# Nanobody recognition of a cyanobacterial YcfA family protein

The surface that this nanobody covers on its target, a YcfA family protein from Cyanophyceae, runs from the end of a helix across a short loop and onto neighbouring strands. Aromatic and aliphatic side chains lie on the helical side, polar ones on the strands, and glutamates occur in both regions. Every structure and every judgement of binding here comes from computational prediction rather than measurement.

Target sequence: MGKLSKLVKYLLSRPPEARFEEISYVLEAFGYQETRVRGSHHAFENEQGEVIIIPKKGGKKVKRTYIEETIRLLDLENWQDEN

Starting nanobody: QVQLVETGGGLVQPGGSLRLSCTASGFTFEDSGMNWVRQAPGKGLEWLSGISFLGVTAYYADSVKGRFTISRDNAKNTLYLQMNSLQPDDTAVYFCAKSKYRSALRARRNLGDLYWGQGTQVTVSS

The predicted pose of the binder on its target:
């Protein structure tokens, strides 16, 4: 199981928090790029202009609410890793 | 130093197909989004397609959507562009381009942020 698949499985467990770089890695793999930061709020945007805002707590962590938003945005429950 | 070498260009008749390859070195290929860009004679640069660092997501300009397919093989440090249904307006020098970012997003808006290959000529003519 590759790094992306392990991270997706981890996020699907809906932990109370995850590392910001874990969220950004998954978002970037699915075509999002961080485009703007305002305070703790990191905006990620895809080619279609869809935006998700990821608040970074304590400079390192992302709360469960935003893990859940990432799951829904990327439809991770239905994503299958290509072997 | 970033090095990108495009191959597979040539002369093809309208309606034909070509597959371009780009071999990468001098950076960690699997950490970068990759792009294809072309320049037709006397015209500016046109972004065609981008692919995220793991190949999960690909993007296409409307002018090539449905006809061109971007892909990558990270084990071989190689980027591909399959071009089908080629027409004379597709005649151009085609460049492989490395993004600063994993996602290849926004390369169309910010071509100056890309690192370029030498290009390969594609000519579509009867």
């Amino acid at each position: 199981m590759g790094k992306l698949s392990k991270l997706v499985k981890y996020l699907l467990s809906r932990p109370p928090e995850a590392r910001f770089e874990e969220i950004s890695y998954v978002l970037e793999a699915f075509g999002y790029q961080e485009t703007r930061v305002r305070g703790s709020h990191h905006a990620f945007e895809n080619e279609q202009g869809e935006v998700i805002i990821i608040p970074k707590k304590g400079g390192k962590k992302v709360k469960r609410t935003y893990i859940e938003e990432t799951i829904r945005l990327l439809d991770l429950e239905n994503w299958q890793d290509e072997n | 130093q970033v090095q990108l070498v495009e191959t597979g260009g040539g002369l093809v008749q309208p309606g034909g197909s070509l597959r371009l390859s780009c071999t990468a070195s001098g950076f960690t290929f699997e950490d970068s989004g990759m792009n294809w860009v072309r320049q037709a004679p006397g015209k500016g640069l046109e972004w065609l397609s981008g692919i995220s660092f793991l190949g999960v997501t690909a993007y296409y300009a409307d002018s090539v959507k449905g006809r061109f397919t971007i892909s990558r093989d990270n084990a071989k440090n190689t980027l591909y562009l399959q071009m089908n249904s080629l027409q004379p307006d597709d005649t151009a020098v085609y460049f492989c381009a490395k993004s600063k970012y994993r996602s290849a997003l926004r390369a169309r808006r910010n071509l100056g942020d890309l690192y370029w290959g030498q290009g390969t000529q594609v000519t579509v003519s009867s």

Residues are numbered sequentially along each chain, without an antibody numbering scheme. The nanobody's CDR2 loop lies mainly over target L4, Y25 and the stretch from E28 to G31. CDR3 shares part of that patch and extends across target Q33 to E45, N46 and E47. All substitutions are in the nanobody, and each variant is made from and compared with the template, meaning the best design so far.

## The strand surface and the helical patch

L105F changes a CDR3 leucine that rests against target Q33, E45, N46 and E47. The predicted outcome is a gain in binding, and the variant becomes the template. The phenylalanine keeps those neighbours and also reaches target T35, suggesting that a broad ring covers the strands more fully. Nearby, target E47 loses its salt bridge to binder R108 and gains a hydrogen bond involving the backbone at binder R106.

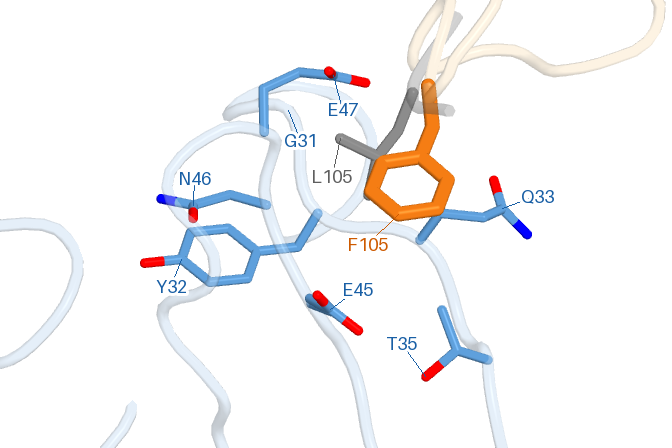
L105F is shown with the old side chain in gray, the new one in orange and target residues, including Q33, T35 and E45 to E47, in blue. These views use one predicted model apiece and draw its polar contacts as dashes; some don't hold up in repeat predictions, and the text doesn't count them.

F53I replaces a CDR2 phenylalanine that lies against Y25, E28 and A29 of the target helix. Once it is made, the modelled interaction is severely undermined, and the nanobody can no longer be placed reliably on the target. Isoleucine is also hydrophobic, so the likely difference is shape: a short, branched side chain cannot span the helix surface as a flat ring does.

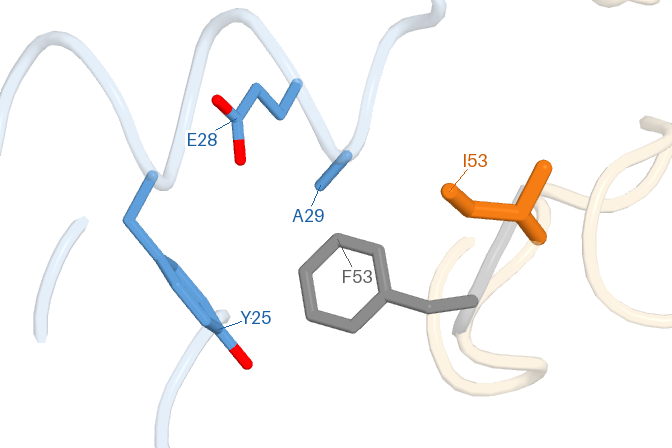
F53I is shown beside target Y25, E28 and A29.

L54I alters the adjacent CDR2 leucine, which touches target L4 and Y25. This variant is predicted to bind less strongly. The isoleucine only grazes target L4, Y25 and A29, and binder V56 loses its contact with A29. The two isomers have the same volume, but branching closer to the backbone seems to draw the side chain away from this hydrophobic patch.

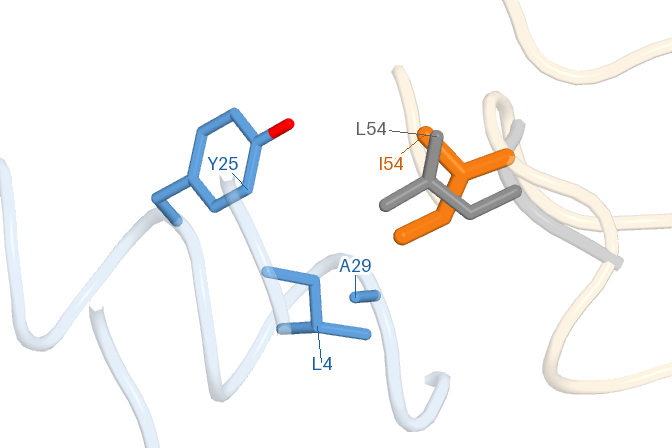
L54I is shown with target L4, Y25 and A29.

F105E puts a glutamate in place of the CDR3 ring that covers target Q33, T35 and E45 to E47. Computed affinity falls relative to the template. The glutamate retains only a marginal contact with target E47, although binder Y59 now touches target Q48. The loss probably reflects both the missing ring and a negative charge brought close to target E45 and E47.

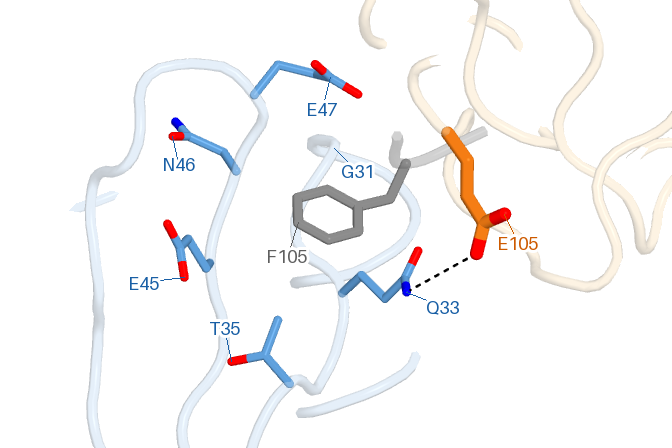
F105E is shown against target Q33, T35, E45, N46 and E47.

## Where CDR3 and CDR2 meet the helix

R102H/R108Y replaces two CDR3 arginines. R102 lies against target Y25 and E28 and forms a salt bridge with the latter, whereas R108 has no persistent contact in the template. The predicted outcome is a large loss of binding, with no dependable model of the complex. The change at R102 is the more obvious suspect, but this pair cannot separate the two effects.

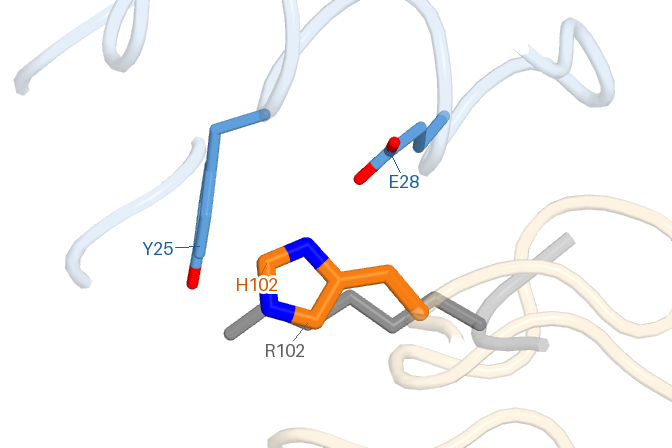
The R102H substitution is shown with target Y25 and E28.

R102A, made alone, trims the arginine that engages target Y25 and E28 to a methyl group. With this substitution the computed interaction is greatly weakened, and no convincing bound arrangement emerges. The result isolates R102 as important. Arginine plausibly suits the site because its long side chain can lie along the tyrosine while its positive tip pairs with the glutamate.

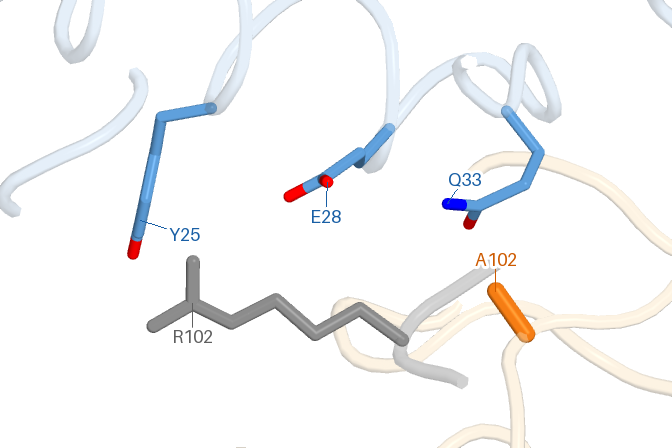
R102A, laid onto the template's pose, is shown with target Y25, E28 and Q33.

G55R/F105L adds an arginine at a CDR2 glycine with no lasting target contact, and returns the ring over target Q33, T35 and E45 to E47 to leucine. The variant is expected to bind far less strongly, and its position on the target becomes uncertain. Since the starting design forms an interface with L105, suspicion falls on G55R. The loop may need glycine's small size or backbone freedom, though the contacts do not show this.

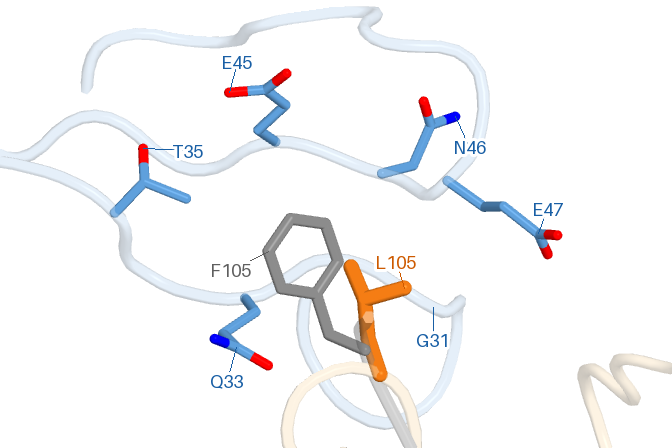
The F105L substitution is shown among target G31, Q33, T35 and E45 to E47.

Y101V/S103Y alters the CDR3 residues on either side of R102. Y101 touches target Q33, while S103 hydrogen-bonds to Q33 and fits against target E28 and G31. Predicted affinity falls steeply, and no well-defined complex remains. A tyrosine may be too large for the serine's place, and a valine too short to reach Q33, but neither substitution is tested alone. The template still carries only L105F.

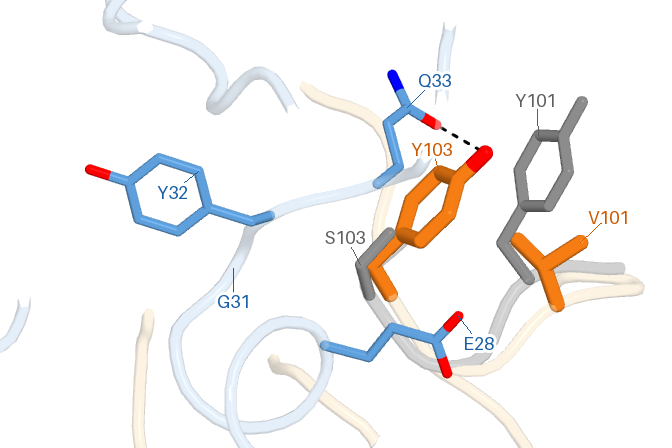
Y101V/S103Y is shown with target E28, G31, Y32 and Q33.

## The helix end and the acidic loop

Y59H changes a CDR2 tyrosine that hydrogen-bonds to the backbone of target G31 and leans on target E47. The outcome is a predicted gain in binding, and H59 joins the template. The histidine keeps the contact with E47 but not the hydrogen bond. A smaller polar ring may sit more comfortably beside the acidic loop, although the contacts alone do not explain the improvement.

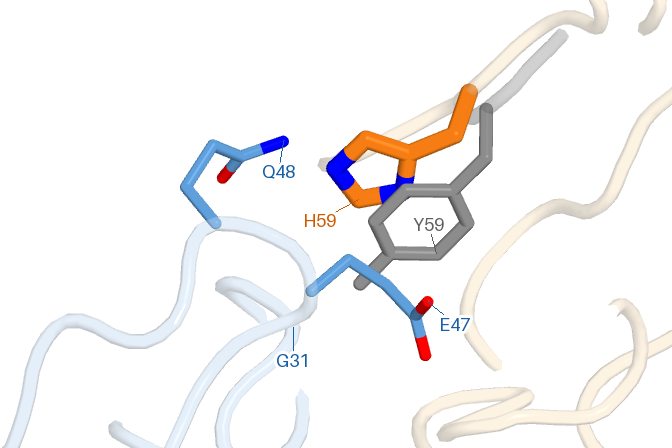
Y59H is shown near target G31, E47 and Q48.

S52I replaces a CDR2 serine that touches target A29 and hydrogen-bonds to its backbone. Once this substitution is made, the modelled interaction is badly undermined and the nanobody has no reliable placement. Backbone carbonyls at the end of a helix are often free to accept hydrogen bonds. Isoleucine has no hydroxyl to offer them, and its greater bulk may also crowd the site.

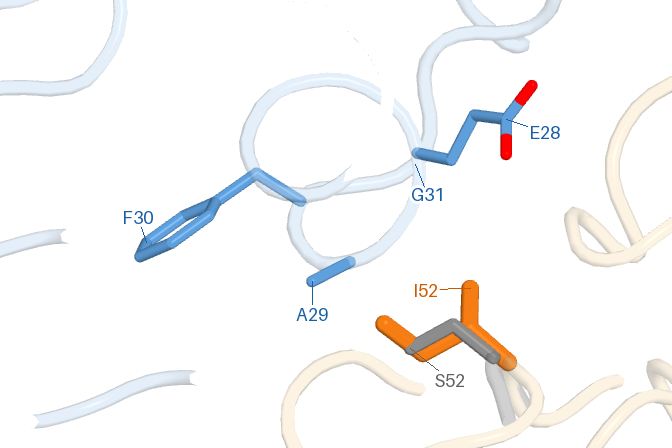
S52I is shown beside target residues E28 to G31.

R106I removes a CDR3 arginine that makes a salt bridge with target E45 and a backbone hydrogen bond with target E47. The variant is predicted to bind more strongly and becomes the template. The salt bridge disappears and the backbone bond persists, while binder H59 gains contact with target Q48 and binder S103 settles against target Q33. An exposed ion pair may contribute little because water competes for both charges, and isoleucine may let the surrounding residues seat more closely.

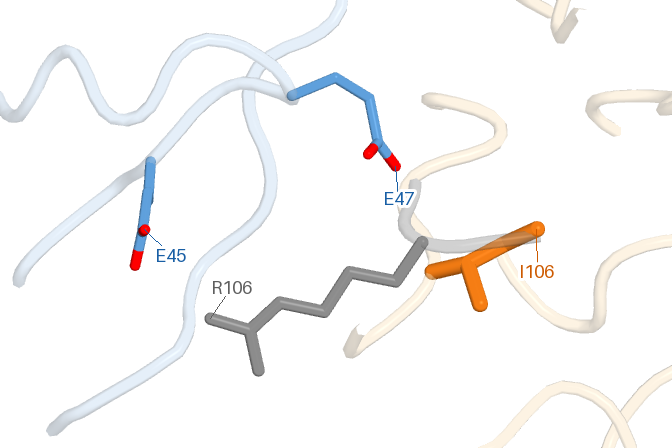
R106I is shown with target E45 and E47.

S52T/T57F alters two CDR2 residues at the helix end. S52 touches target A29 and bonds to its backbone, while T57 bonds to the backbone of target F30 and lies against F30 and G31. Computed affinity rises, and both substitutions are carried forward. T52 keeps the serine's interactions, consistent with a need for a hydroxyl there. F57 gives up the hydrogen bond but still covers F30 and G31, and binder V56 now reaches target L4 and W79. Broader hydrophobic contact may explain the gain, which cannot be assigned to either substitution alone.

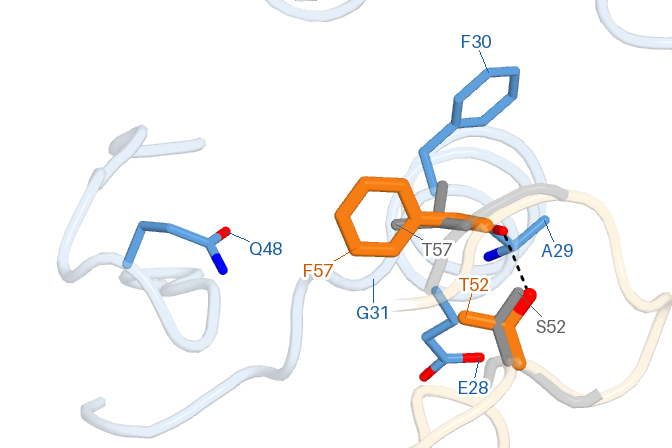
S52T/T57F is shown with target E28 to G31 and Q48.

## The helix face and the interface rim

R102M exchanges the CDR3 arginine that rests on target Y25 and pairs with target E28 for a long, uncharged side chain. The predicted outcome is a large loss of binding, and the model offers no trustworthy complex. Methionine retains much of arginine's length and flexibility, so the charged tip appears to be what is missing.

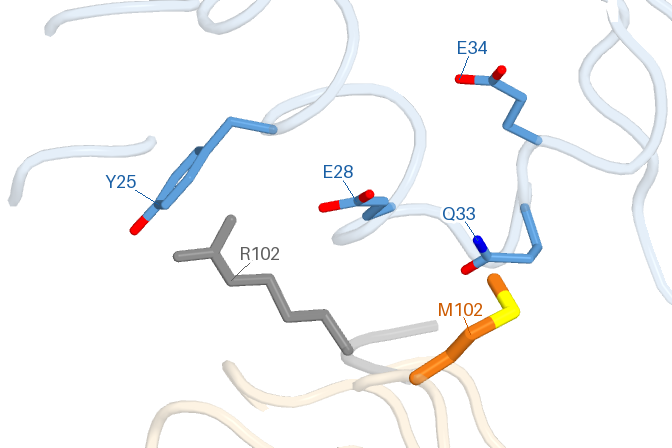
R102M, superimposed on the template's pose, is shown with target Y25, E28, Q33 and E34.

Y101Q/R102Y replaces both the CDR3 tyrosine beside target Q33 and the arginine on target Y25 and E28. With the pair in place, the computed interaction is sharply weakened and the binding geometry is unresolved. Loss of the salt bridge could account for this, as in the other R102 variants, so the result says little about glutamine at position 101.

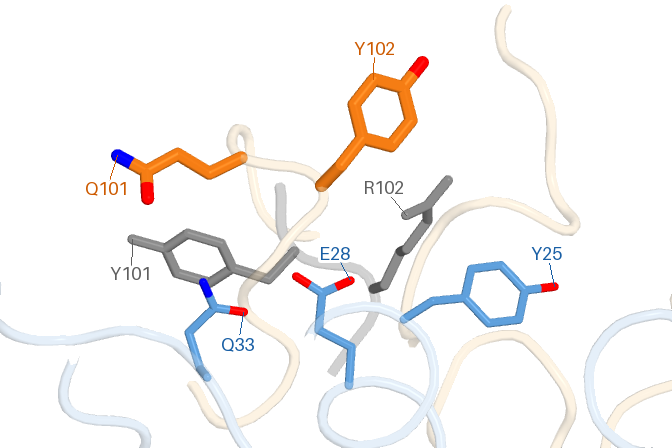
Y101Q/R102Y, laid onto the template's pose, is shown with target Y25, E28 and Q33.

F57V shrinks the CDR2 ring that covers target F30 and G31. The variant is expected to bind about as strongly as the template, which keeps F57. Valine still touches F30 but not G31, and binder V56 loses contact with target L4. An aromatic ring therefore seems unnecessary here, as a smaller hydrophobic side chain serves about equally well.

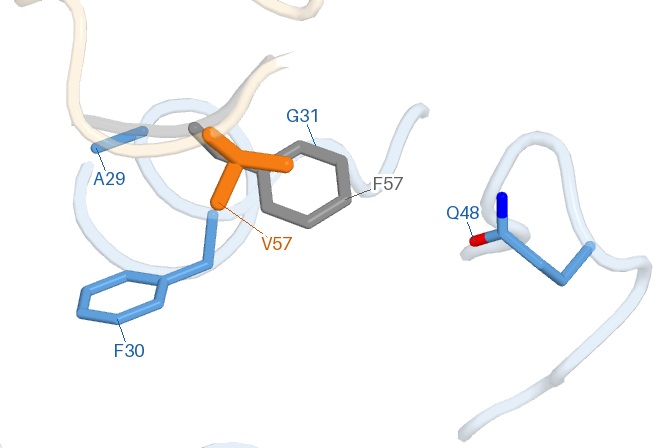
F57V is shown beside target A29, F30, G31 and Q48.

R102W puts tryptophan in place of the arginine that contacts target Y25 and forms the salt bridge with target E28. Predicted affinity falls far below that of the template, and no credible docking is found. Even a large aromatic surface apparently cannot replace a flexible, positively charged side chain at this site.

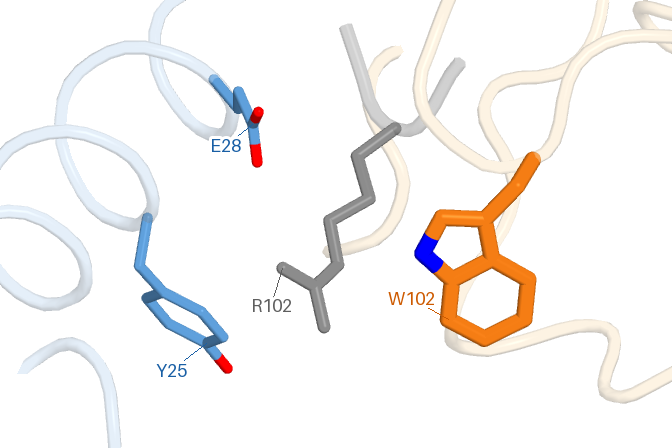
R102W, superimposed on the template's pose, is shown with target Y25 and E28.

E30S changes a glutamate in the nanobody's CDR1 that makes no consistent contact with the target. The computed outcome is no real change in binding, and the template keeps E30. The serine is likewise out of contact, as befits a position outside the interface.

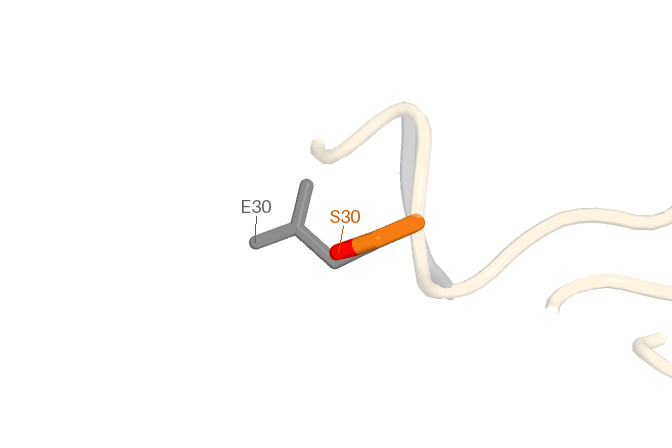
E30S is shown with no target residue close enough to be drawn.

## The interface as a whole

The best design of the series is S52T/T57F/Y59H/L105F/R106I. It is predicted to bind far better than the starting nanobody, and its interface is modelled with confidence.

Final nanobody: QVQLVETGGGLVQPGGSLRLSCTASGFTFEDSGMNWVRQAPGKGLEWLSGITFLGVFAHYADSVKGRFTISRDNAKNTLYLQMNSLQPDDTAVYFCAKSKYRSAFIARRNLGDLYWGQGTQVTVSS

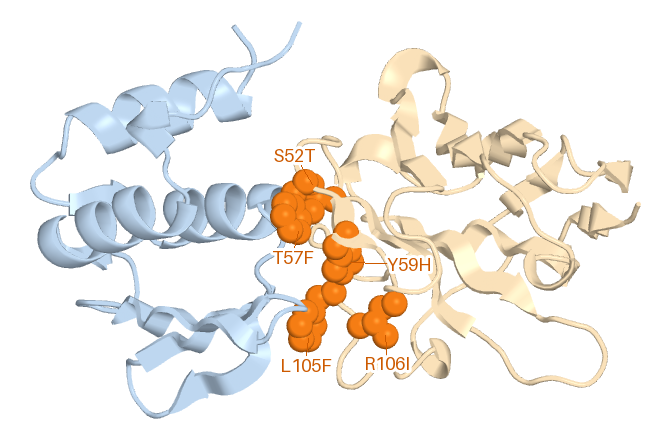
The whole final complex is shown with the target in pale blue, the nanobody in pale orange and the side chains that differ from the start as orange spheres.

On the target helix, the predictions favor an arginine at binder position 102 against Y25 and E28, a phenylalanine at 53 across the same surface, and a leucine at 54 that reaches target L4. At the helix end they favor a small hydroxyl-bearing residue at 52 to bond to the backbone of target A29, with hydrophobic residues at 56 and 57 around target F30. Toward the strands and acidic loop, the preferred binder residues are phenylalanine at 105, histidine at 59 and isoleucine at 106. Binder Y101 and S103 hold target Q33, and binder R109 pairs with target E47 in the final model.

The predictions disfavor replacing binder R102, placing isoleucine at 52, 53 or 54, and putting an acidic side chain at 105. Bulky residues at 55 and 103 also look risky, although that evidence comes from paired substitutions. Polar contacts are best judged individually: the salt bridge to target E45 can be given up with a predicted gain, whereas every variant that removes the one to target E28 is predicted to bind far less well.